# Fitting a nanobody to a Rhizobiaceae protein phosphatase

A lone tryptophan sits among leucine and isoleucine side chains at one end of this binding site on serine/threonine protein phosphatase 1 from Rhizobiaceae. The rest of the site runs across strands, helices and loops, mixing nonpolar residues with charged ones.

Target sequence: MWTPWKQNSQRSEKAAASRQRLDLRQWDMTGNIYVIPDIHGCLHALHEAERRIAADREDGEDIAIIIYLGDYVDRGPDSAGVIEHLIEDPIKRTHRIMLCGNHDQIFHAVLSAQADPRGWMSLGGRETLRSYGMYDADIDRLSASPRKLAEAVRLHVPDSHKLFLKLLPVAACIGPRHIFVHAGLYPGRPLELQTDEHLMWIREPFLTNGPQMPVVVVHGHTIVREPEFREDRIALDTGAYRSGHLTVLKIAKGSVSLI

The binder is a nanobody of 119 residues, numbered sequentially along its chain rather than by an antibody scheme.

Starting design: QVQLQESGGGLVQAGGSLRLSCAASGYTSILKIYAWYRQAPGKEREFVAAILHIHQINYADSVKGRFTISRDNAKNTVYLQMNSLKPEDTAVYYCAAITAMVSDKEPYWGQGTQVTVSS

Predicted structure:
């Protein structure tokens, strides 16, 4: 008998080649779960979202979990400030779980000399570099040489932020049926057979077909006009870098709501 | 100021285990990320493991499945549990601690503790 919550004998080899998947099914399940999707450098929207979470908290409640679905950087004005904030201590009586989005992985790859930074510039990476104090004139001049641009990026980004990106797990399983992930899952595949690329990048066939497993996938990545609730998946990314408003999903015992 | 003190190193036979500890003192409230690095003679210092908060953890490929990083915030201490040790794990192990601040470019470093794994 095999379930999406139990991985087979290849778990250790997957961990050696890929980002961590968190198995939190034994976590104390009495506290609320809050979910924040794609932040994309919108520090003010993040502060507002966390204020809504803090206001929702009541005295005597168990410790809550705040799950961040990834894409902390790019597009918006303050990627550096978002990462700095997320490294700092969370709201009292909450724990942070911060997952890796595709933009975070690209930034990590550029910082690790594993990717050409020039493609990243067109995906919102220029705004990230500005947030680390690089001027457009310098970015333009350095773009003629991908090696020099990459070196300059590495010099402007502190070690704490490089480590933050390295430390991001790519998925979390919590409770009997919930999977939290940036993008989604390839339909019908057990969790241990999902690649990091699928978990961070997938759109179709996941968006149409869902996970095709007895789970509810909570995800961002693909922008929707309003949060979308299906039996098998919940889409939360409403494009906060354009609207200035971050969705916050609340999962409590017996209910799922927006706050 | 911040000070880091490693302990728990020593000599162990291949296949054995050791637990390293790194106790932080001073202005520890600014320390957000803890990491372990190691340096074998004649080689560059290399990353071993790091932890932020509770669940943000990463390991070098060479130690995945064998080493476990953890922290005890009440004691301002980070640990490295090293199992299934191999002779190639022989090195001086350094604790590092890093603040969130963009302006702090340098980690705080401990003085190191020697781990020697005999065949």
């Amino acid at each position: 008998m095999w379930t999406p919550w139990k991985q087979n004998s290849q778990r250790s080899e997957k961990a050696a080649a890929s980002r961590q998947r968190l198995d939190l099914r034994q976590w104390d399940m009495t506290g609320n779960i809050y979910v924040i999707p794609d932040i994309h450098g919108c520090l003010h929207a993040l502060h507002e979202a966390e204020r809504r979470i803090a206001a929702d908290r009541e005295d005597g409640e168990d410790i809550a979990i705040i799950i961040y679905l990834g894409d902390y950087v790019d597009r918006g004005p303050d990627s550096a400030g978002v990462i700095e904030h997320l490294i700092e201590d969370p709201i009292k009586r909450t724990h942070r779980i911060m997952l890796c989005g595709n933009h975070d992985q690209i930034f990590h790859a550029v910082l690790s000399a594993q990717a050409d930074p020039r493609g990243w510039m067109s995906l919102g990476g220029r705004e990230t570099l500005r947030s680390y104090g690089m001027y457009d004139a310098d970015i333009d001049r350095l773009s003629a040489s991908p090696r020099k641009l990459a070196e300059a990026v590495r010099l402007h980004v502190p070690d704490s932020h490089k480590l933050f990106l390295k430390l991001l797990p790519v998925a979390a399983c919590i409770g009997p049926r919930h999977i939290f992930v940036h993008a989604g899952l390839y339909p019908g595949r057990p969790l241990e057979l999902q690649t990091d690329e699928h978990l961070m990048w997938i759109r179709e066939p996941f968006l149409t077909n869902g996970p095709q497993m007895p789970v509810v996938v909570v995800h961002g990545h693909t922008i929707v006009r309003e949060p979308e609730f299906r039996e098998d998946r919940i889409a939360l990314d409403t494009g906060a870098y354009r609207s200035g408003h971050l969705t916050v999903l609340k999962i409590a015992k017996g209910s799922v709501s927006l706050i | 100021q911040v000070q880091l003190q490693e302990s728990g190193g020593g000599l162990v036979q291949a296949g054995g285990s050791l637990r390293l500890s790194c106790a932080a003192s001073g202005y520890t409230s600014i320390l957000k990320i803890y990491a372990w690095y190691r340096q074998a003679p004649g080689k560059e210092r290399e990353f071993v493991a790091a932890i932020l908060h509770i669940h943000q953890i990463n390991y070098a490929d060479s130690v995945k499945g064998r080493f476990t990083i953890s922290r005890d915030n009440a004691k301002n201490t980070v640990y490295l549990q090293m199992n299934s040790l191999k002779p190639e794990d022989t090195a001086v192990y350094y604790c590092a601690a890093i603040t969130a601040m963009v302006s702090d470019k340098e980690p705080y470093w401990g003085q190191g503790t020697q781990v020697t794994v005999s065949s």

Every structure and binding outcome here comes from computation, not experiment. Each round makes one replacement in the best design so far and is judged against that design.

## Round 1: H55F

Does H55F make the binder stick better to the target?

Yes, it improves predicted binding. In CDR2, the binder's H55 rests against target residues L22, L24, W27 and I97, and phenylalanine keeps the same partners. Its nonpolar ring probably suits this greasy patch better than a polar imidazole does. Nearby, binder H53 and Q56 gain hydrogen bonds to the target backbone at E88 and L167, respectively. H55F is carried forward.

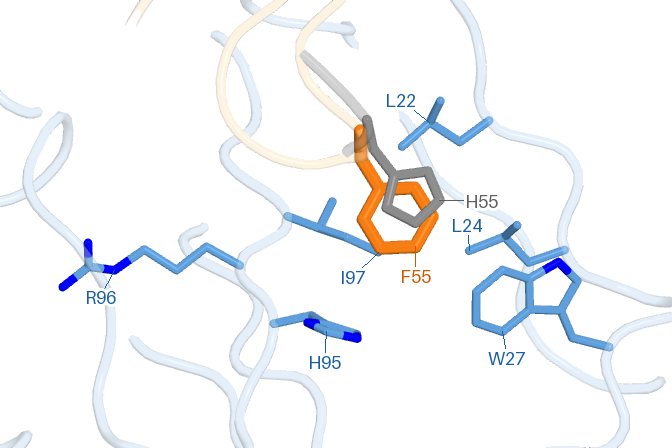
H55F, with the old side chain in gray, the new one in orange, and target residues including L22, L24, W27 and I97 in blue. In every panel, a dashed line is a polar contact in that particular model; some don't hold up in repeat predictions, and the text doesn't count them.

## Round 2: F55M

Is F55M favourable or unfavourable for binding?

Unfavourable, according to the prediction. Methionine still meets target L24, W27 and I97 but loses L22, and binder H53 gives up its hydrogen bond to the backbone of target E88. Being nonpolar seems insufficient here, as a flexible chain may fill the patch less well than a broad, rigid ring. F55 stays.

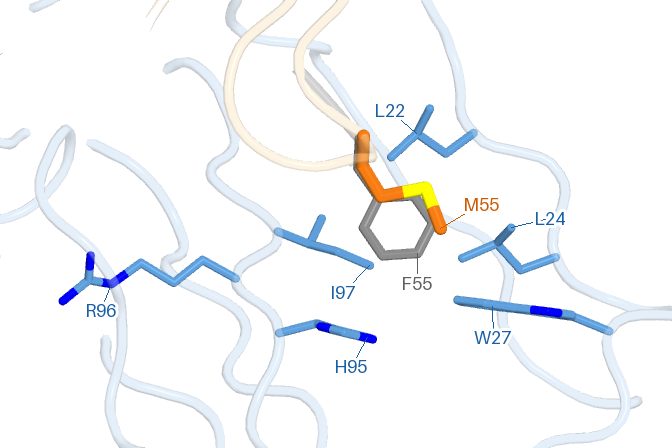
F55M among target residues L22, L24, W27 and I97.

## Round 3: Y59F

What is the likely consequence of Y59F for target engagement?

Probably no change in modelled engagement. Either ring at this CDR2 position only grazes target Q20, which suggests that the tyrosine hydroxyl does little at the interface. The neighbouring binder residue, N58, stops packing against target K166 at no evident cost. The design keeps Y59.

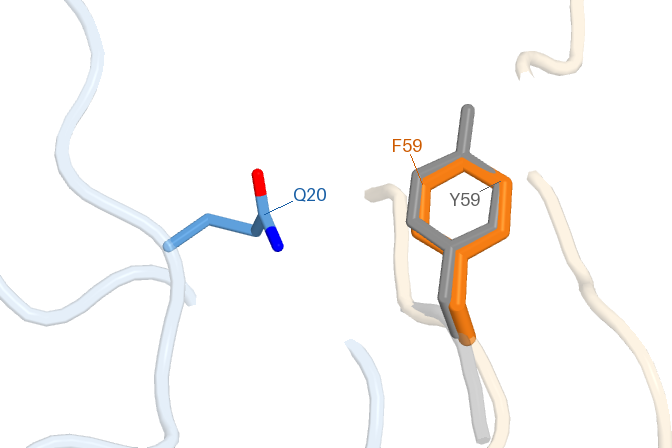
Y59F beside target residue Q20.

## Round 4: I98L

Does I98L strengthen the nanobody's binding to the target?

Yes, it is predicted to strengthen binding. In CDR3, isoleucine touches S160 and L163 on a target helix, and leucine reaches D159 as well. Moving the side chain's branch one carbon farther from the backbone may let the binder settle more comfortably there.

Packing also shifts elsewhere: binder I33, F47 and A100 pick up target L167, L163 and E84, respectively, while binder Q56 and V102 stop packing against target L167 and P158. Binder K64 loses a hydrogen bond to the backbone of target S18. I98L joins H55F in the best design so far.

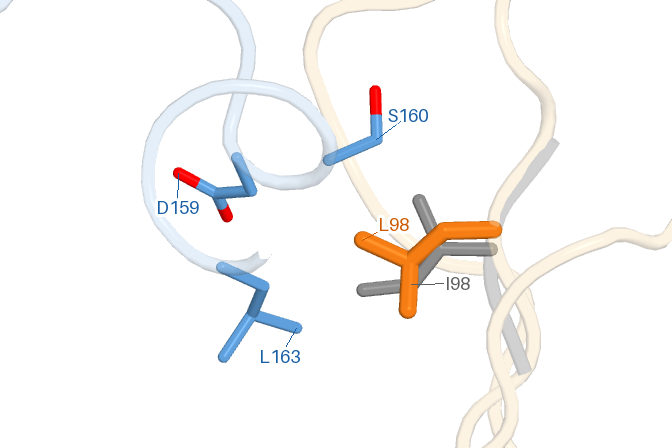
I98L next to target residues D159, S160 and L163.

## Round 5: N58W

What effect does N58W have on affinity for the target?

Predicted affinity decreases. N58, in CDR2, lies against target K166 and L167 and hydrogen-bonds to the K166 backbone. Tryptophan keeps the packing and adds target R19, but forfeits that bond. Binder Q56 also loses its bonds to the target backbone at M98 and L167, and binder I33 parts from L167. The bulky indole probably disturbs the fit of the residues around it. N58 stays.

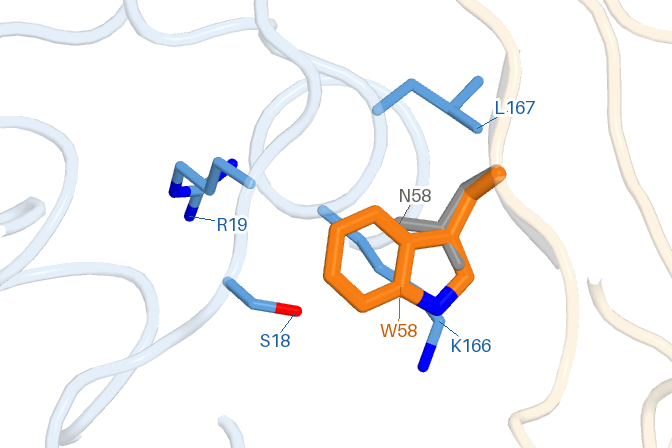
N58W with target residues S18, R19, K166 and L167.

## Round 6: L98N

Would L98N help the binder hold the target more tightly?

No, predicted binding stays roughly where it was. Asparagine keeps target S160 but lets go of D159 and L163. Binder K64 regains its bond to the target S18 backbone, binder V102 meets target A80, and binder E106 comes close to the like charge of target D159.

Since a polar residue with less packing does about as well, leucine's extra contact cannot readily explain its advantage over isoleucine. What may matter is that neither leucine nor asparagine branches at the beta carbon. L98 is retained.

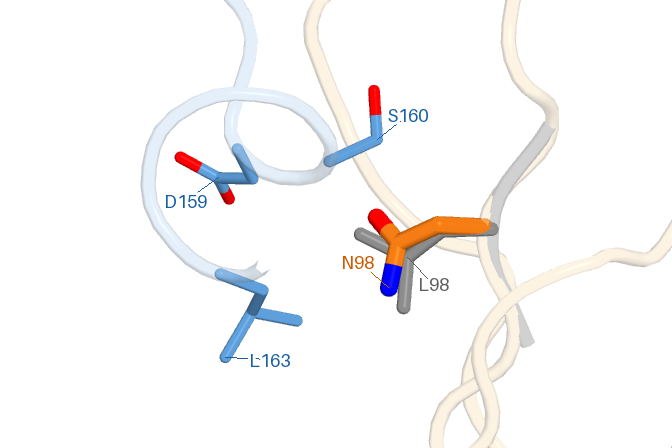
L98N alongside target residues D159, S160 and L163.

## Round 7: Q56H

Should Q56H count as favourable or unfavourable for binding?

Neither; it looks neutral in the prediction. In CDR2, Q56 leans on target M98 and hydrogen-bonds to the backbone at M98 and L167. Histidine preserves both interactions with M98 and trades the L167 bond for packing against target I97 and L167.

Binder V102 gains target A80, while binder I33 loses target L167 and binder H53 loses its bond to target E88. These gains and losses may roughly cancel. Q56 stays.

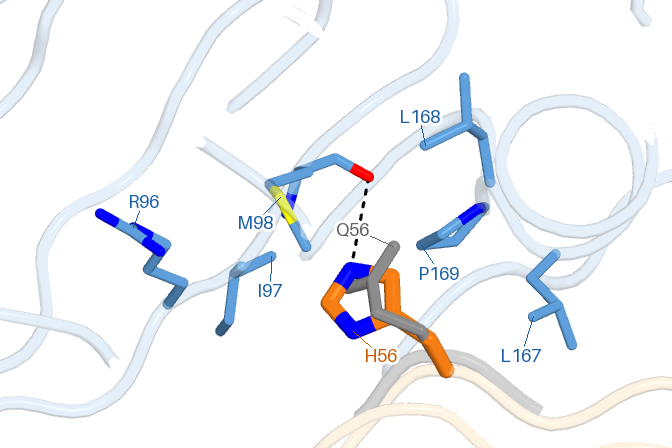
Q56H near target residues I97, M98 and L167.

## Round 8: K32M

How is K32M expected to affect target engagement?

Modelled engagement is probably unchanged. K32, in CDR1, rests on target I87 and forms salt bridges with E88 and D89 in the adjoining loop. Uncharged methionine cannot form these bridges but touches all three residues. Salt bridges often give little net benefit because the charges must shed water to pair, and that may apply here. The design keeps K32.

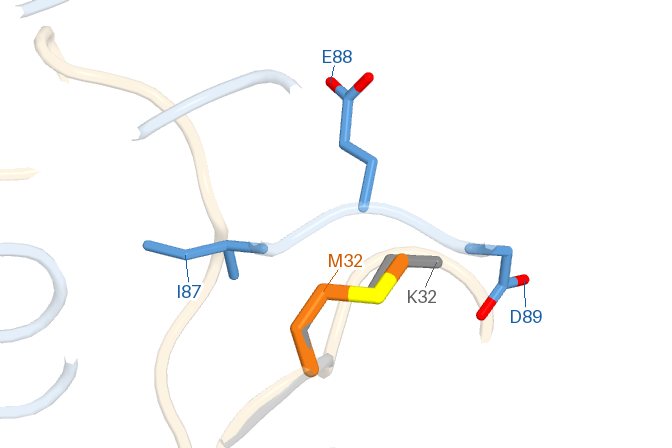
K32M beside target residues I87, E88 and D89.

## Round 9: I54L

Does I54L strengthen binding to the phosphatase?

No, computed binding stays about the same. Both isomers at this CDR2 position sit against H95 on a target strand, so the local chemistry hardly changes. Binder H53 adds a contact with target R96, without a clear benefit. I54 remains.

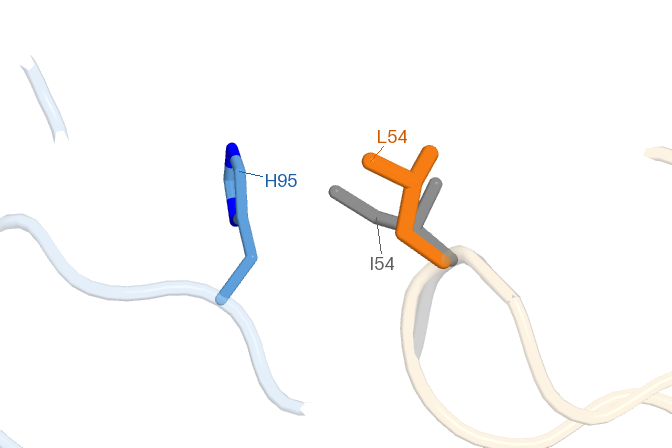
I54L next to target residue H95.

## Round 10: M101H

How does M101H affect the binder's affinity?

It has no discernible effect on predicted affinity. M101, in CDR3, only brushes target E84 and P158. Histidine is just as loosely engaged, with an added glancing contact to target E88, while binder H53 picks up target R96. The position seems too peripheral for this replacement to matter, and M101 stays.

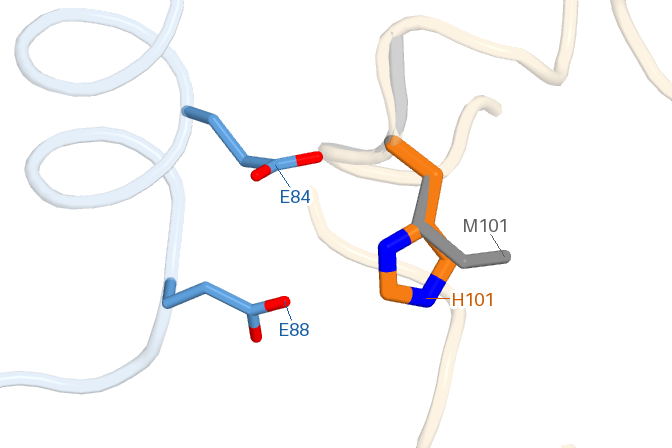
M101H with target residues E84 and E88.

## Round 11: K32N

Does the binder stick any better with K32N?

No, binding is predicted to remain roughly level. Asparagine keeps the contact with target I87 but loses the salt bridges to E88 and D89. Binder I33 and A100 also lose packing against target L167 and E88, respectively, and the backbone of binder V102 loses its hydrogen bond to target E84. Together with K32M, this suggests that the positive charge is dispensable. K32N is not carried forward.

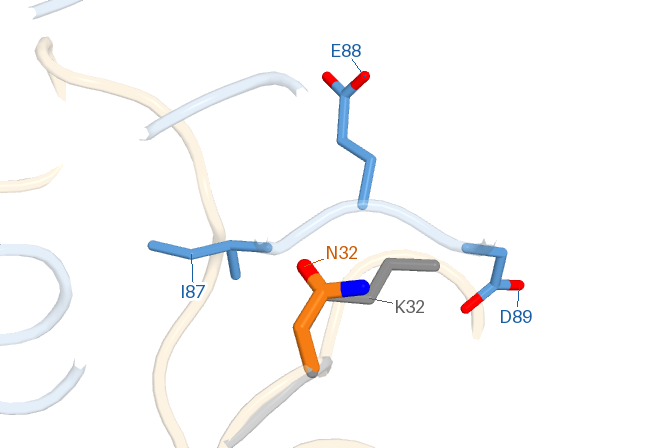
K32N near target residues I87, E88 and D89.

## Round 12: F55Y

Does F55Y work for or against binding?

Neither; the modelled effect looks neutral. Tyrosine holds on to target L22, L24 and I97 but loses W27, so that contact appears not to be essential. With histidine and methionine both ranking below phenylalanine, the likely preference is for a six-membered aromatic ring, with or without a hydroxyl. F55 stays.

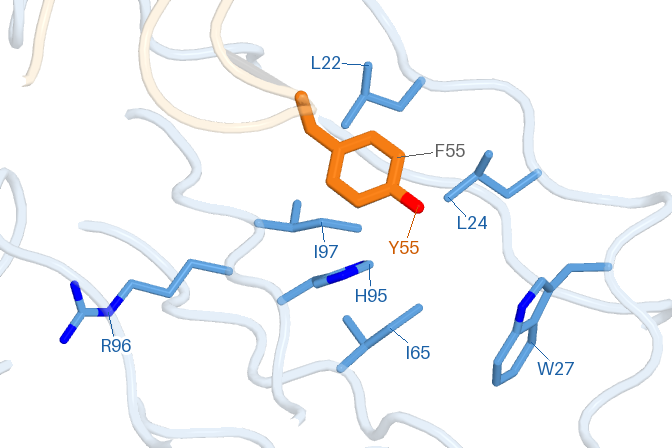
F55Y among target residues L22, L24, W27, I65 and I97.

## Round 13: N58A

What would N58A mean for target engagement?

Probably no change, going by the prediction. Alanine still touches target K166 and L167, although it cannot make asparagine's hydrogen bond to the K166 backbone. Losing that bond therefore seems cheap, which points to bulk as the likelier trouble with tryptophan at this position. N58 is retained.

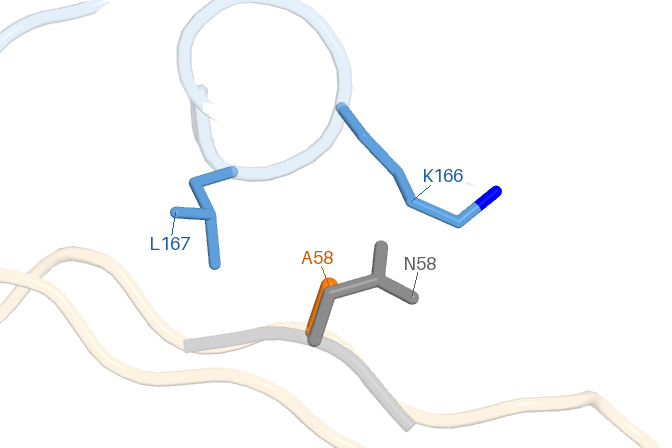
N58A beside target residues K166 and L167.

## Round 14: I54S

Is binding any stronger with I54S?

No, it is expected to stay about the same. The small, polar serine gives up isoleucine's contact with target H95 and finds no lasting partner. Binder A50 and L52 lose target L167 and F164, respectively, and binder H53 loses its bond to the target L86 backbone, while binder V102 gains target A80. The contacts do not explain why these losses cost so little. I54 stays.

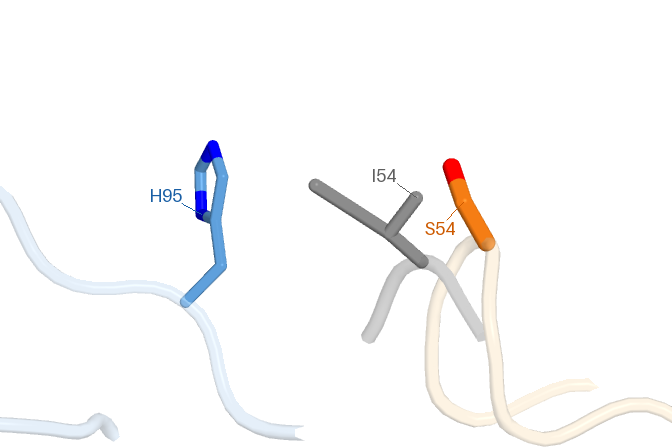
I54S with target residue H95.

## Round 15: V102I

What does V102I do to affinity for the target?

Nothing discernible happens to computed affinity. In CDR3, V102 hydrogen-bonds to target E84 through its own backbone. Isoleucine preserves that bond and adds packing against target A80 and E84, but the extra carbon may bury too little surface to count. The design keeps V102.

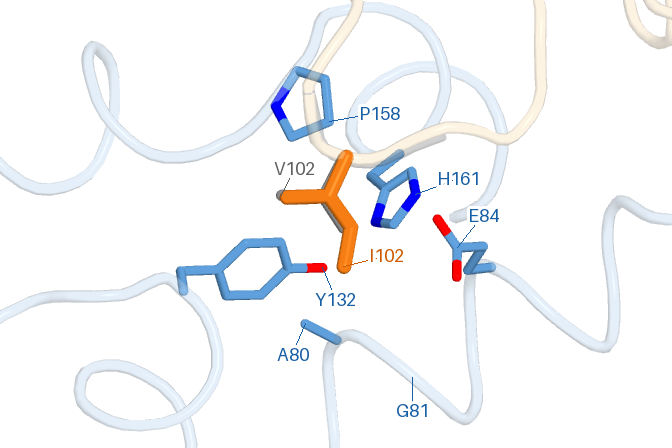
V102I near target residues A80, E84, Y132, P158 and H161.

## The resulting design

Which design ranks best overall?

It is H55F/I98L, which ranks far above the starting design in predicted binding and has a confidently modelled interface.

Final sequence: QVQLQESGGGLVQAGGSLRLSCAASGYTSILKIYAWYRQAPGKEREFVAAILHIFQINYADSVKGRFTISRDNAKNTVYLQMNSLKPEDTAVYYCAALTAMVSDKEPYWGQGTQVTVSS

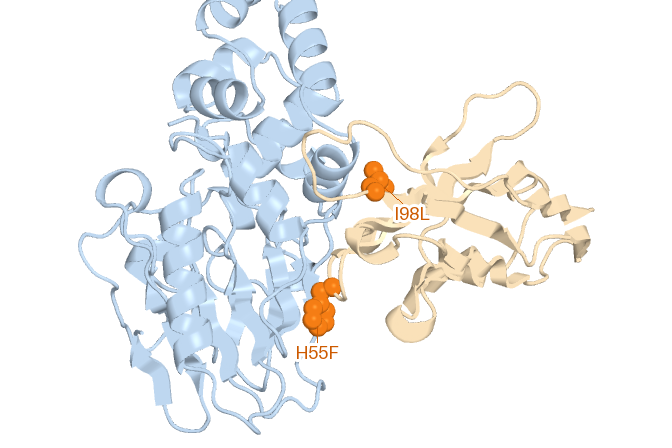
The whole final complex, with the target in pale blue, the binder in pale orange and the H55F/I98L side chains as orange spheres.

## What does this target want from a binder?

The predictions favour a six-membered aromatic ring, phenylalanine or tyrosine, at binder position 55, facing the nonpolar patch around target L22, L24 and I97. At binder position 98, beside target S160, they favour leucine over isoleucine. Asparagine does about as well as leucine, so shape may count for more than hydrophobicity there.

Around these positions, binder I33, F47, A50 and L52 cover target I87, L163, F164 and L167, while binder H53 and Q56 hydrogen-bond to the target backbone. Of these, only position 56 is varied, and it accepts histidine. Binder positions 32, 54, 59, 101 and 102 tolerate the replacements tried without a predicted gain.

The choices that the predictions disfavour are histidine or methionine at 55, isoleucine at 98, and bulky tryptophan at 58, where a small residue such as asparagine or alanine is enough.